The target was the ribosome maturation factor RimM from Actinomycetota, a protein involved in assembly of the small ribosomal subunit. The sequence used may represent a single domain.

Target sequence: MSSSSTDTAMSGSSAEPPTGARAFLEVGRIEKPHGVRGDVIVRLTTNRVERLAPGAVLHTPTGTLEVVASKSHHDRYLVTFAGVKGREGADELRGYSLWAPPLDDPDELWVHDLIGAEVVDAGGVHRGKVVEVLANPASDLLELDTGALVPVRFVTGVVARERVDVDVPDGLFELA

The site lay toward the C-terminus. It comprised a hydrophobic surface (Leu141, Leu149, Pro151, Phe154, Pro169, Leu172 and Leu175) together with polar and charged residues (Asn136, Ser139, Glu143, Arg153, Asp167 and Asp170). The starting design, an 80-residue minibinder, met this site with its first and fourth helices.

Starting binder sequence: MTKKEIASEFLKIVAKKYGKELEEEAKKDISVKEFYDYLIKNSKDEDLKKALKEAKKDPELREIKYDLLYIMILIYKRKQ

Modelled complex:
Amino acid sequence: MSSSSTDTAMSGSSAEPPTGARAFLEVGRIEKPHGVRGDVIVRLTTNRVERLAPGAVLHTPTGTLEVVASKSHHDRYLVTFAGVKGREGADELRGYSLWAPPLDDPDELWVHDLIGAEVVDAGGVHRGKVVEVLANPASDLLELDTGALVPVRFVTGVVARERVDVDVPDGLFELA
Amino acid sequence: MTKKEIASEFLKIVAKKYGKELEEEAKKDISVKEFYDYLIKNSKDEDLKKALKEAKKDPELREIKYDLLYIMILIYKRKQ
Repeated sequence: MSSSSTDTAMSGSSAEPPTGARAFLEVGRIEKPHGVRGDVIVRLTTNRVERLAPGAVLHTPTGTLEVVASKSHHDRYLVTFAGVKGREGADELRGYSLWAPPLDDPDELWVHDLIGAEVVDAGGVHRGKVVEVLANPASDLLELDTGALVPVRFVTGVVARERVDVDVPDGLFELA
Repeated sequence: MTKKEIASEFLKIVAKKYGKELEEEAKKDISVKEFYDYLIKNSKDEDLKKALKEAKKDPELREIKYDLLYIMILIYKRKQ
């Protein structure tokens, strides 16, 4: 009898992990169905694409989902979850936050630590605030309120929600 | 020369010389990797082709050049 000893339903909130603070972090969000076979579009909120590798288990408000396949799809990801069939099955997942325990990787960057932070370059120049993190196969991109795009590979330091230090090639901020 | 310096030179080459090619590819829905390979095969500028081929030999530098090329494509798409 595993009648859902899901205290998670009683203790959790729509925006928080099913367990205690910092035990799980938001790694993405299901935005919408794609196609008719049960695939969904996912926005990843971490720079680690292995969060969507086959076999990955992601937590939602209603339970867990196992990734069967994933691939980049513009600035998002197209994901197949085990047991999710048809557009109706995919539509039931619309809007769900995806959560996972922290990876043991000190270089992993969390979108919630980046959004709103001021970007400062190696010369000490303030370049703008992070408003979005865009998925990209090679390296996710910080989008600044100026329209500038900064690959996360150039991040050298983060003070959560306050500052992101970057060391970028010359001319990057002048592309716009 | 450091990888940052190499990336800076690459950025200048692509931004200054190949805006037209980037604009044409920005209209297409192809991956940056496909566009990178397209430029290696089809660009008429031998300096660009050499820079792209040299980056292919160093995975980290290749990924940096992919990022820079993708950013330029996104900027061009947003201007249309």

All structures and effects on binding were computed, and none was measured. Each step mutated the best design so far, the incumbent, and was compared with it. Below, residues numbered up to 80 belong to the binder, and higher numbers to the target.

Step 1 changed the binder by Lys4Phe, Ile64His, Asp67Tyr and Arg78Leu. Predicted binding was severely impaired, and the variant could not be placed reliably on the target. In the starting design, Lys4, Asp67 and Arg78 had formed salt bridges with Asp167, Arg153 and Glu143, respectively, while Ile64 lay against Arg153 and Phe154. Removing three complementary charges at once was a plausible cause.

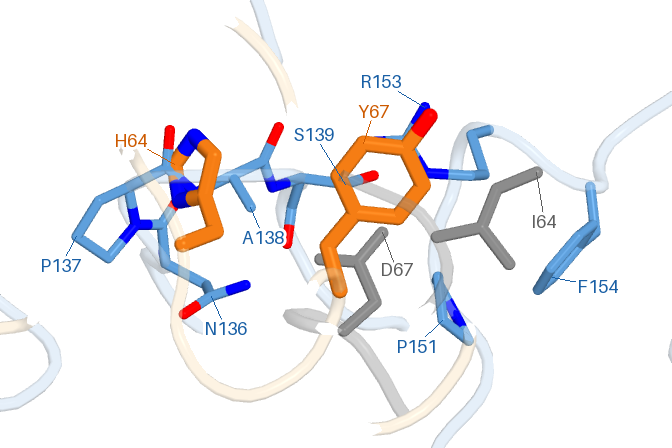
Asp67Tyr and Ile64His, overlaid on the earlier pose near Asn136, Ser139, Arg153 and Phe154, with old side chains gray, new ones orange and target residues blue. Each close-up shows one of several predicted models, with close polar atoms joined by dashes; a bond that most other predictions lack is treated as absent in the text.

In step 2, Ser31Thr, Arg62Lys, Tyr70Ala and Ile75Leu greatly strengthened the predicted association, and the variant became the incumbent. Leu75 kept the contacts of isoleucine with Leu175 and Ala176 and also reached Leu149. Tyr70 had rested on Asn136 and Leu141, whereas alanine only grazed Asn136. Elsewhere, Glu63 gained a contact with Ala138; positions 31 and 62 stayed off the interface. Better hydrophobic fit and the removal of a bulky ring may both have contributed.

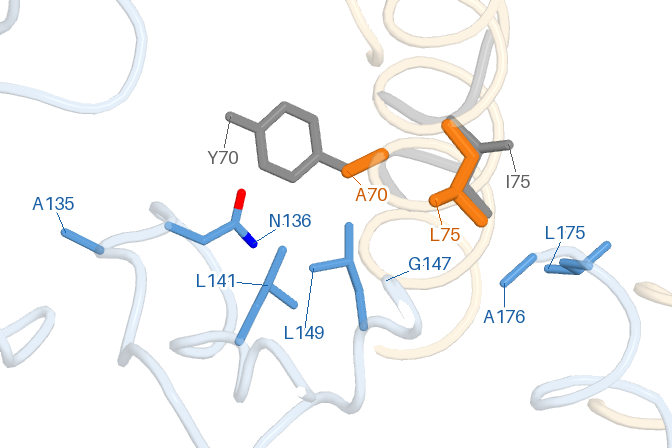
Ile75Leu and Tyr70Ala beside Asn136, Leu141, Leu149, Leu175 and Ala176.

Step 3 introduced Ser8Thr, Lys16Glu and Lys56Glu, and predicted binding was probably worse than that of the incumbent. Thr8 preserved the hydrogen bond from serine to the Asp170 backbone but no longer touched Pro169. Neither lysine had made a lasting target contact, nor did the glutamates, although the added negative charge may have been unfavorable for a site containing several acidic residues.

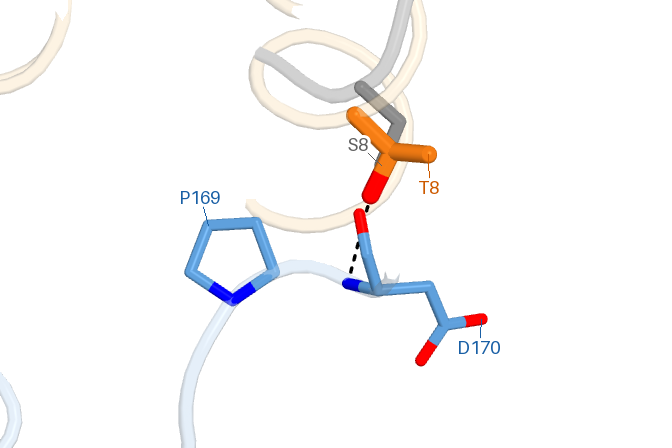
Ser8Thr beside Pro169 and Asp170, with the old binder overlaid on the new pose.

For Leu11Arg, Asp67Leu, Leu68Phe and Ile71Tyr in step 4, binding was expected to fall sharply. No dependable binding geometry emerged. Leu11 had contacted Gly171, Leu172 and Leu175; Leu68 had met Pro169; and Ile71 had covered Leu141, Leu149 and Pro151. A charge and two aromatic rings presumably fitted this nonpolar surface poorly. Leucine at 67 also could not replace the aspartate's bonds to Asn136, Ser139 and Arg153.

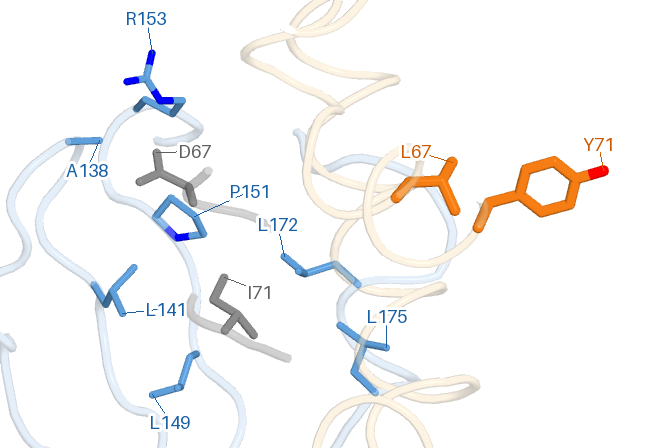
Ile71Tyr and Asp67Leu, overlaid on the earlier pose near Leu141, Leu149, Pro151 and Arg153.

In step 5, the Lys17Asn, Glu60Asp and Leu74Lys variant markedly reduced predicted binding. Leu74 had lain against Leu149, and the lysine touched both Leu149 and Leu141, so the extra contact may have come at the cost of placing a charge among leucines. Asp60 lost the marginal contact of glutamate with Arg153, and position 17 remained outside the interface. Leu11 gained Pro169, while Glu63 left Ala138.

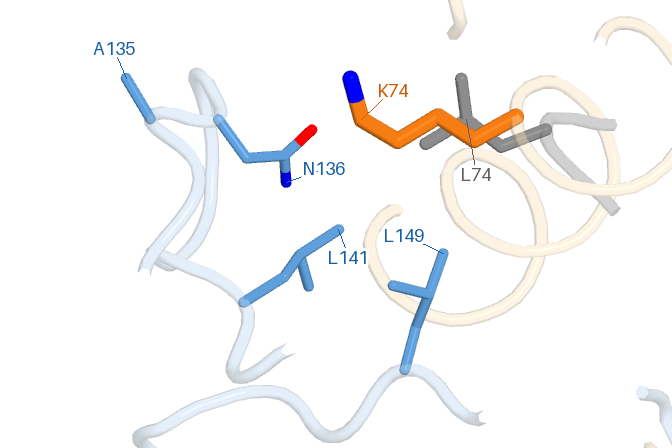
Leu74Lys beside Asn136, Leu141 and Leu149.

Step 6 applied Lys4Ile, Leu11Phe, Glu63Gln and Arg78His, and a large impairment of binding was predicted. Ile4 lay against Phe154 and Pro169 but gave up the salt bridge to Asp167. Gln63 touched Arg153 without the ionic pairing of glutamate, and His78 lost Glu143. Phe11 added Asp170 to the contacts of leucine, and Tyr76 reached Leu175, while Asp67 lost its packing against Ser139. The new contacts apparently did not compensate for three lost salt bridges.

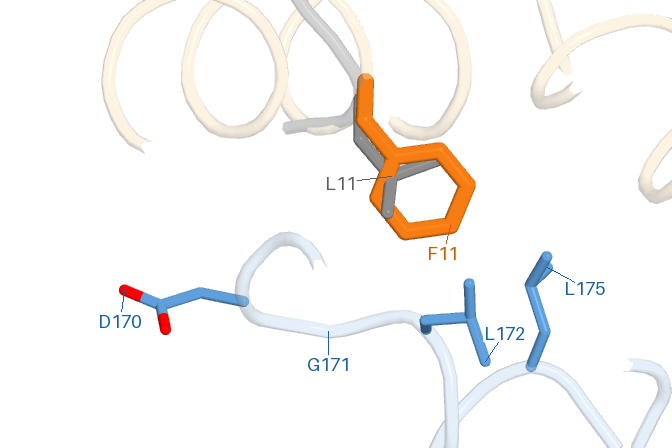
Leu11Phe beside Asp170, Gly171, Leu172 and Leu175, with the old binder overlaid on the new pose.

In step 7, Lys4Leu, Leu11Ile, Ile64Phe and Met72Gln greatly weakened the predicted association, leaving the orientation of the binder uncertain. Leucine could not pair with Asp167 as Lys4 had, and glutamine put a polar amide where Met72 had contacted Leu175. The other mutations changed the shape of the side chains facing Leu172 and Phe154. Any of the four could have contributed.

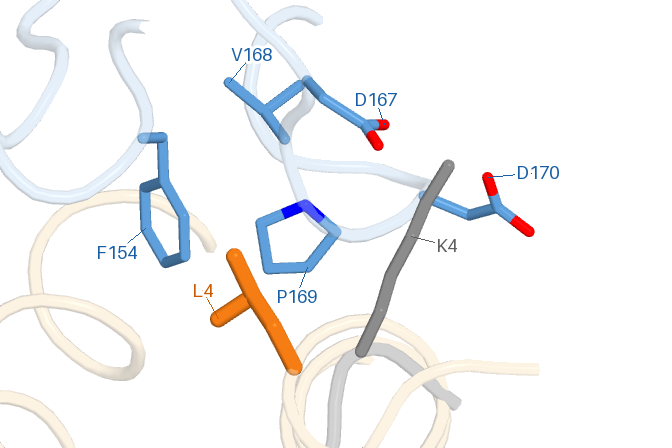
Lys4Leu, overlaid on the earlier pose near Phe154, Asp167, Pro169 and Asp170.

Step 8 combined Ser8Asp, Ile30Gly and Leu75Met, and modelled binding was far worse than that of the incumbent. Asp8 retained the backbone hydrogen bond to Asp170 but brought two negative charges close together, a likely source of repulsion. Lys4 left Asp167 and Pro169 to pair with Asp170. Met75 kept Leu175 and Ala176 but exchanged Leu149 for Ala148. Position 30 lay away from the target, although glycine may have loosened its loop.

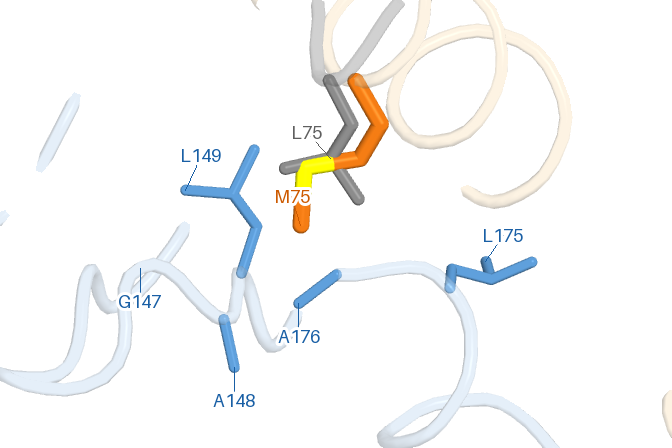
Leu75Met beside Ala148, Leu149, Leu175 and Ala176.

For Ile40Val, Leu69Ile, Ile71Val and Leu74Ile in step 9, binding was expected to rise, and all four mutations were carried forward. Val71 contacted Leu141, Leu149 and Pro151, as isoleucine had, and Ile74 remained on Leu149. Positions 40 and 69 were outside the interface, and Glu63 lost its contact with Ala138. The contacts did not explain the gain, although compact, branched side chains may have seated helix 4 more comfortably.

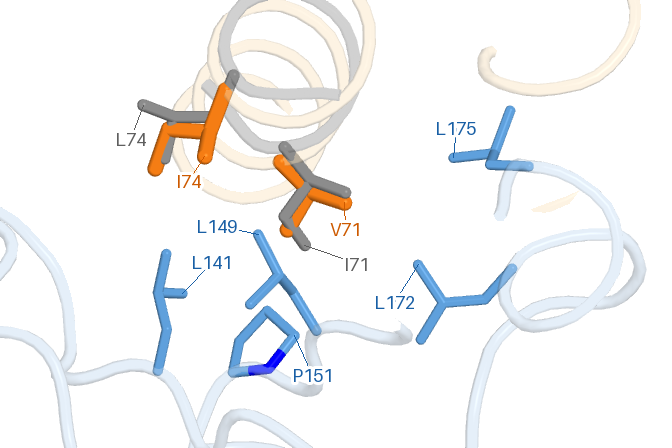
Ile71Val and Leu74Ile beside Leu141, Leu149 and Pro151.

In step 10, the Ala7Trp, Val71Ala, Ile74Phe and Arg78Val variant strongly reduced predicted binding and yielded no trustworthy complex. Ala7 had sat against Pro169 and Ile74 against Leu149, where large rings may have lacked room. Alanine at 71 offered less surface to Leu141, Leu149 and Pro151, and valine at 78 could not form the salt bridge with Glu143.

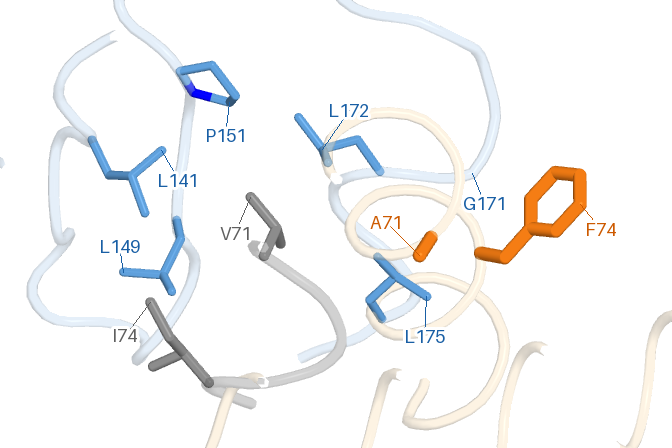
Val71Ala and Ile74Phe, overlaid on the earlier pose near Leu141, Leu149 and Pro151.

Step 11 changed the binder by Glu60Lys, Ile64Val, Asp67Glu and Leu68Met. Predicted binding was heavily impaired, again without a reliable placement. Asp67 had hydrogen-bonded to Asn136 and Ser139 while pairing with Arg153, and the longer glutamate may have upset that geometry despite keeping the charge. Lys60 put a positive charge at a position bordering Arg153. The remaining mutations altered side chains that had covered Phe154 and Pro169.

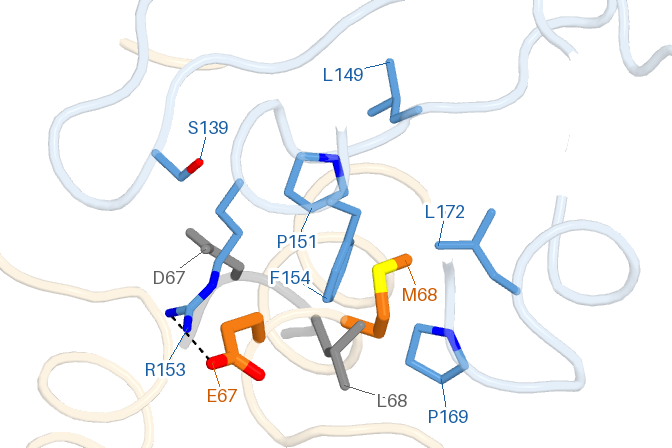
Asp67Glu and Leu68Met near Ser139, Pro151, Arg153 and Pro169.

In step 12, Ile64Leu, Ile74Val and Arg78Asn substantially weakened the modelled association. Leu64 still met Arg153 and Phe154, and Val74 still met Leu149, but the short, neutral Asn78 lost Glu143. Asp67 also lost its hydrogen bonds to Asn136 and the Ser139 backbone, and Val71 moved from Leu141 toward Leu172. These changes suggested that helix 4 had shifted, possibly because its ionic anchor was gone.

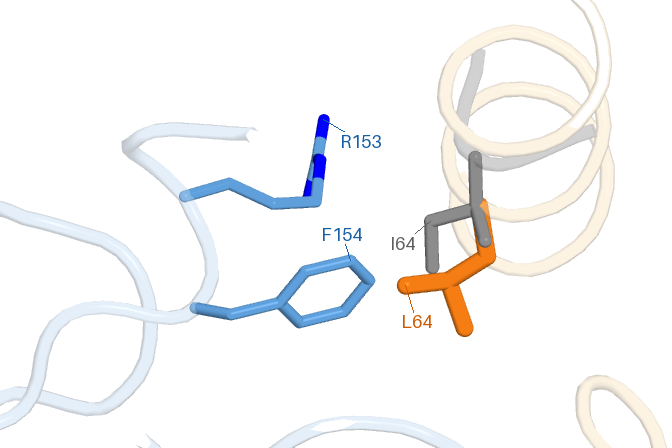
Ile64Leu beside Arg153 and Phe154.

Step 13 introduced Ser8Thr, Tyr18Phe and Lys65Phe. Predicted binding was better than that of the incumbent, which the variant replaced. Thr8, like the serine before it, touched Asp170 and hydrogen-bonded to its backbone. Positions 18 and 65 made no persistent target contact before or after, so the interface offered no clear explanation. Because Ser8Thr had also appeared in the probably weaker variant of step 3, it could not be credited alone.

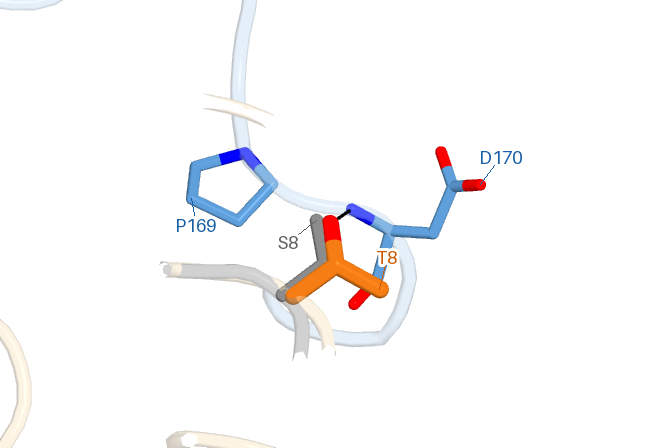
Ser8Thr beside Pro169 and Asp170.

For Lys4Arg, Leu68Val, Leu75Asp and Arg78Ile in step 14, binding was expected to fall steeply. Arg4 paired with both Asp167 and Asp170 and hydrogen-bonded to the Val168 backbone, but it lost Pro169, as did the shorter Val68. Asp75 retained only Ala176, abandoning Leu149 and Leu175, and Ile78 lost Glu143. Val71 traded Leu141 for Leu175, and Asp67 no longer packed against Ser139. The lost hydrophobic coverage and salt bridge probably outweighed any benefit from arginine.

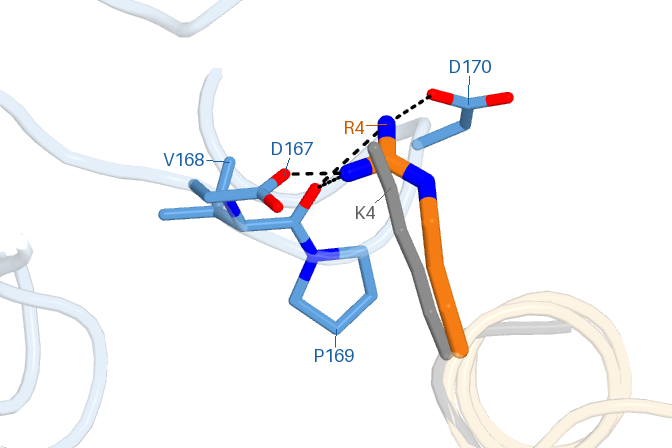
Lys4Arg beside Asp167, Val168, Pro169 and Asp170.

In step 15, the Ile64Glu, Asp67Trp, Val71Thr and Leu75His variant greatly reduced predicted binding, and its position on the target was unresolved. The mutations put polar groups where Ile64, Val71 and Leu75 had covered Phe154, Pro151 and Leu175, among other residues. They also placed a bulky ring where Asp67 had bonded to Asn136, Ser139 and Arg153. Helix 4 was presumably mismatched to both the nonpolar and polar parts of the site.

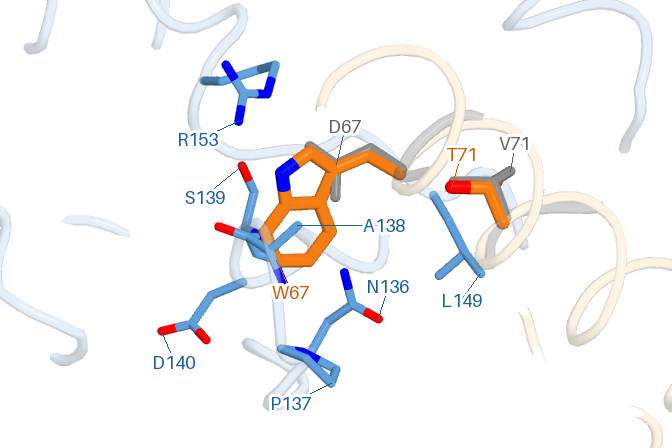
Asp67Trp and Val71Thr, overlaid on the earlier pose near Asn136, Ser139, Leu149 and Arg153.

Step 16 applied Asp47Asn, Lys56Glu, Glu60Asp and Ile73Leu, with no net effect on predicted binding, and the incumbent was retained. Asp60 brushed Arg153 as lightly as glutamate had, and the other three positions remained off the interface. This tolerance suggested that Glu60Asp had not been the main liability in step 5, nor Lys56Glu by itself in step 3.

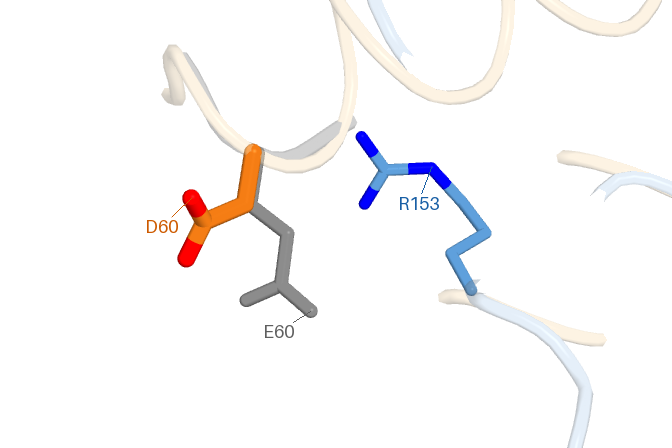
Glu60Asp beside Arg153.

The best design overall was that of step 13, which carried the mutations of steps 2, 9 and 13. Its interface was modelled with confidence, and its predicted binding was far better than that of the starting design.

Final binder sequence: MTKKEIATEFLKIVAKKFGKELEEEAKKDITVKEFYDYLVKNSKDEDLKKALKEAKKDPELKEIFYDLIAVMIILYKRKQ

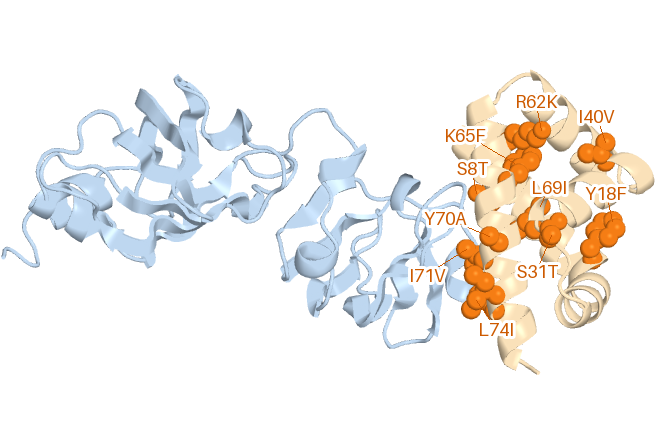
The final complex, with the target pale blue, the binder pale orange and side chains that differ from the start shown as orange spheres.

Because mutations were always made in groups, preferences at single positions remained inferences. The predictions favored aliphatic side chains of modest size over the target's hydrophobic surface: Val71, Ile74 and Leu75 around Leu149, Leu11 and Met72 on Leu175, Ala7 and Leu68 on Pro169, and Ile64 on Phe154. Alanine sufficed at position 70.

Around this core, the predictions favored complementary charges, with Lys4 facing Asp167, Arg78 facing Glu143, and Glu63 and Asp67 facing Arg153. Asp67 also bonded to Asn136 and Ser139, and every variant that replaced it or Arg78 was predicted to bind far worse. Position 8 suited a small hydroxyl-bearing residue able to reach the Asp170 backbone. The changes to avoid, by these predictions, were removing the salt bridges, placing an acid beside Asp170, and putting charged, polar or bulky aromatic groups into the aliphatic core.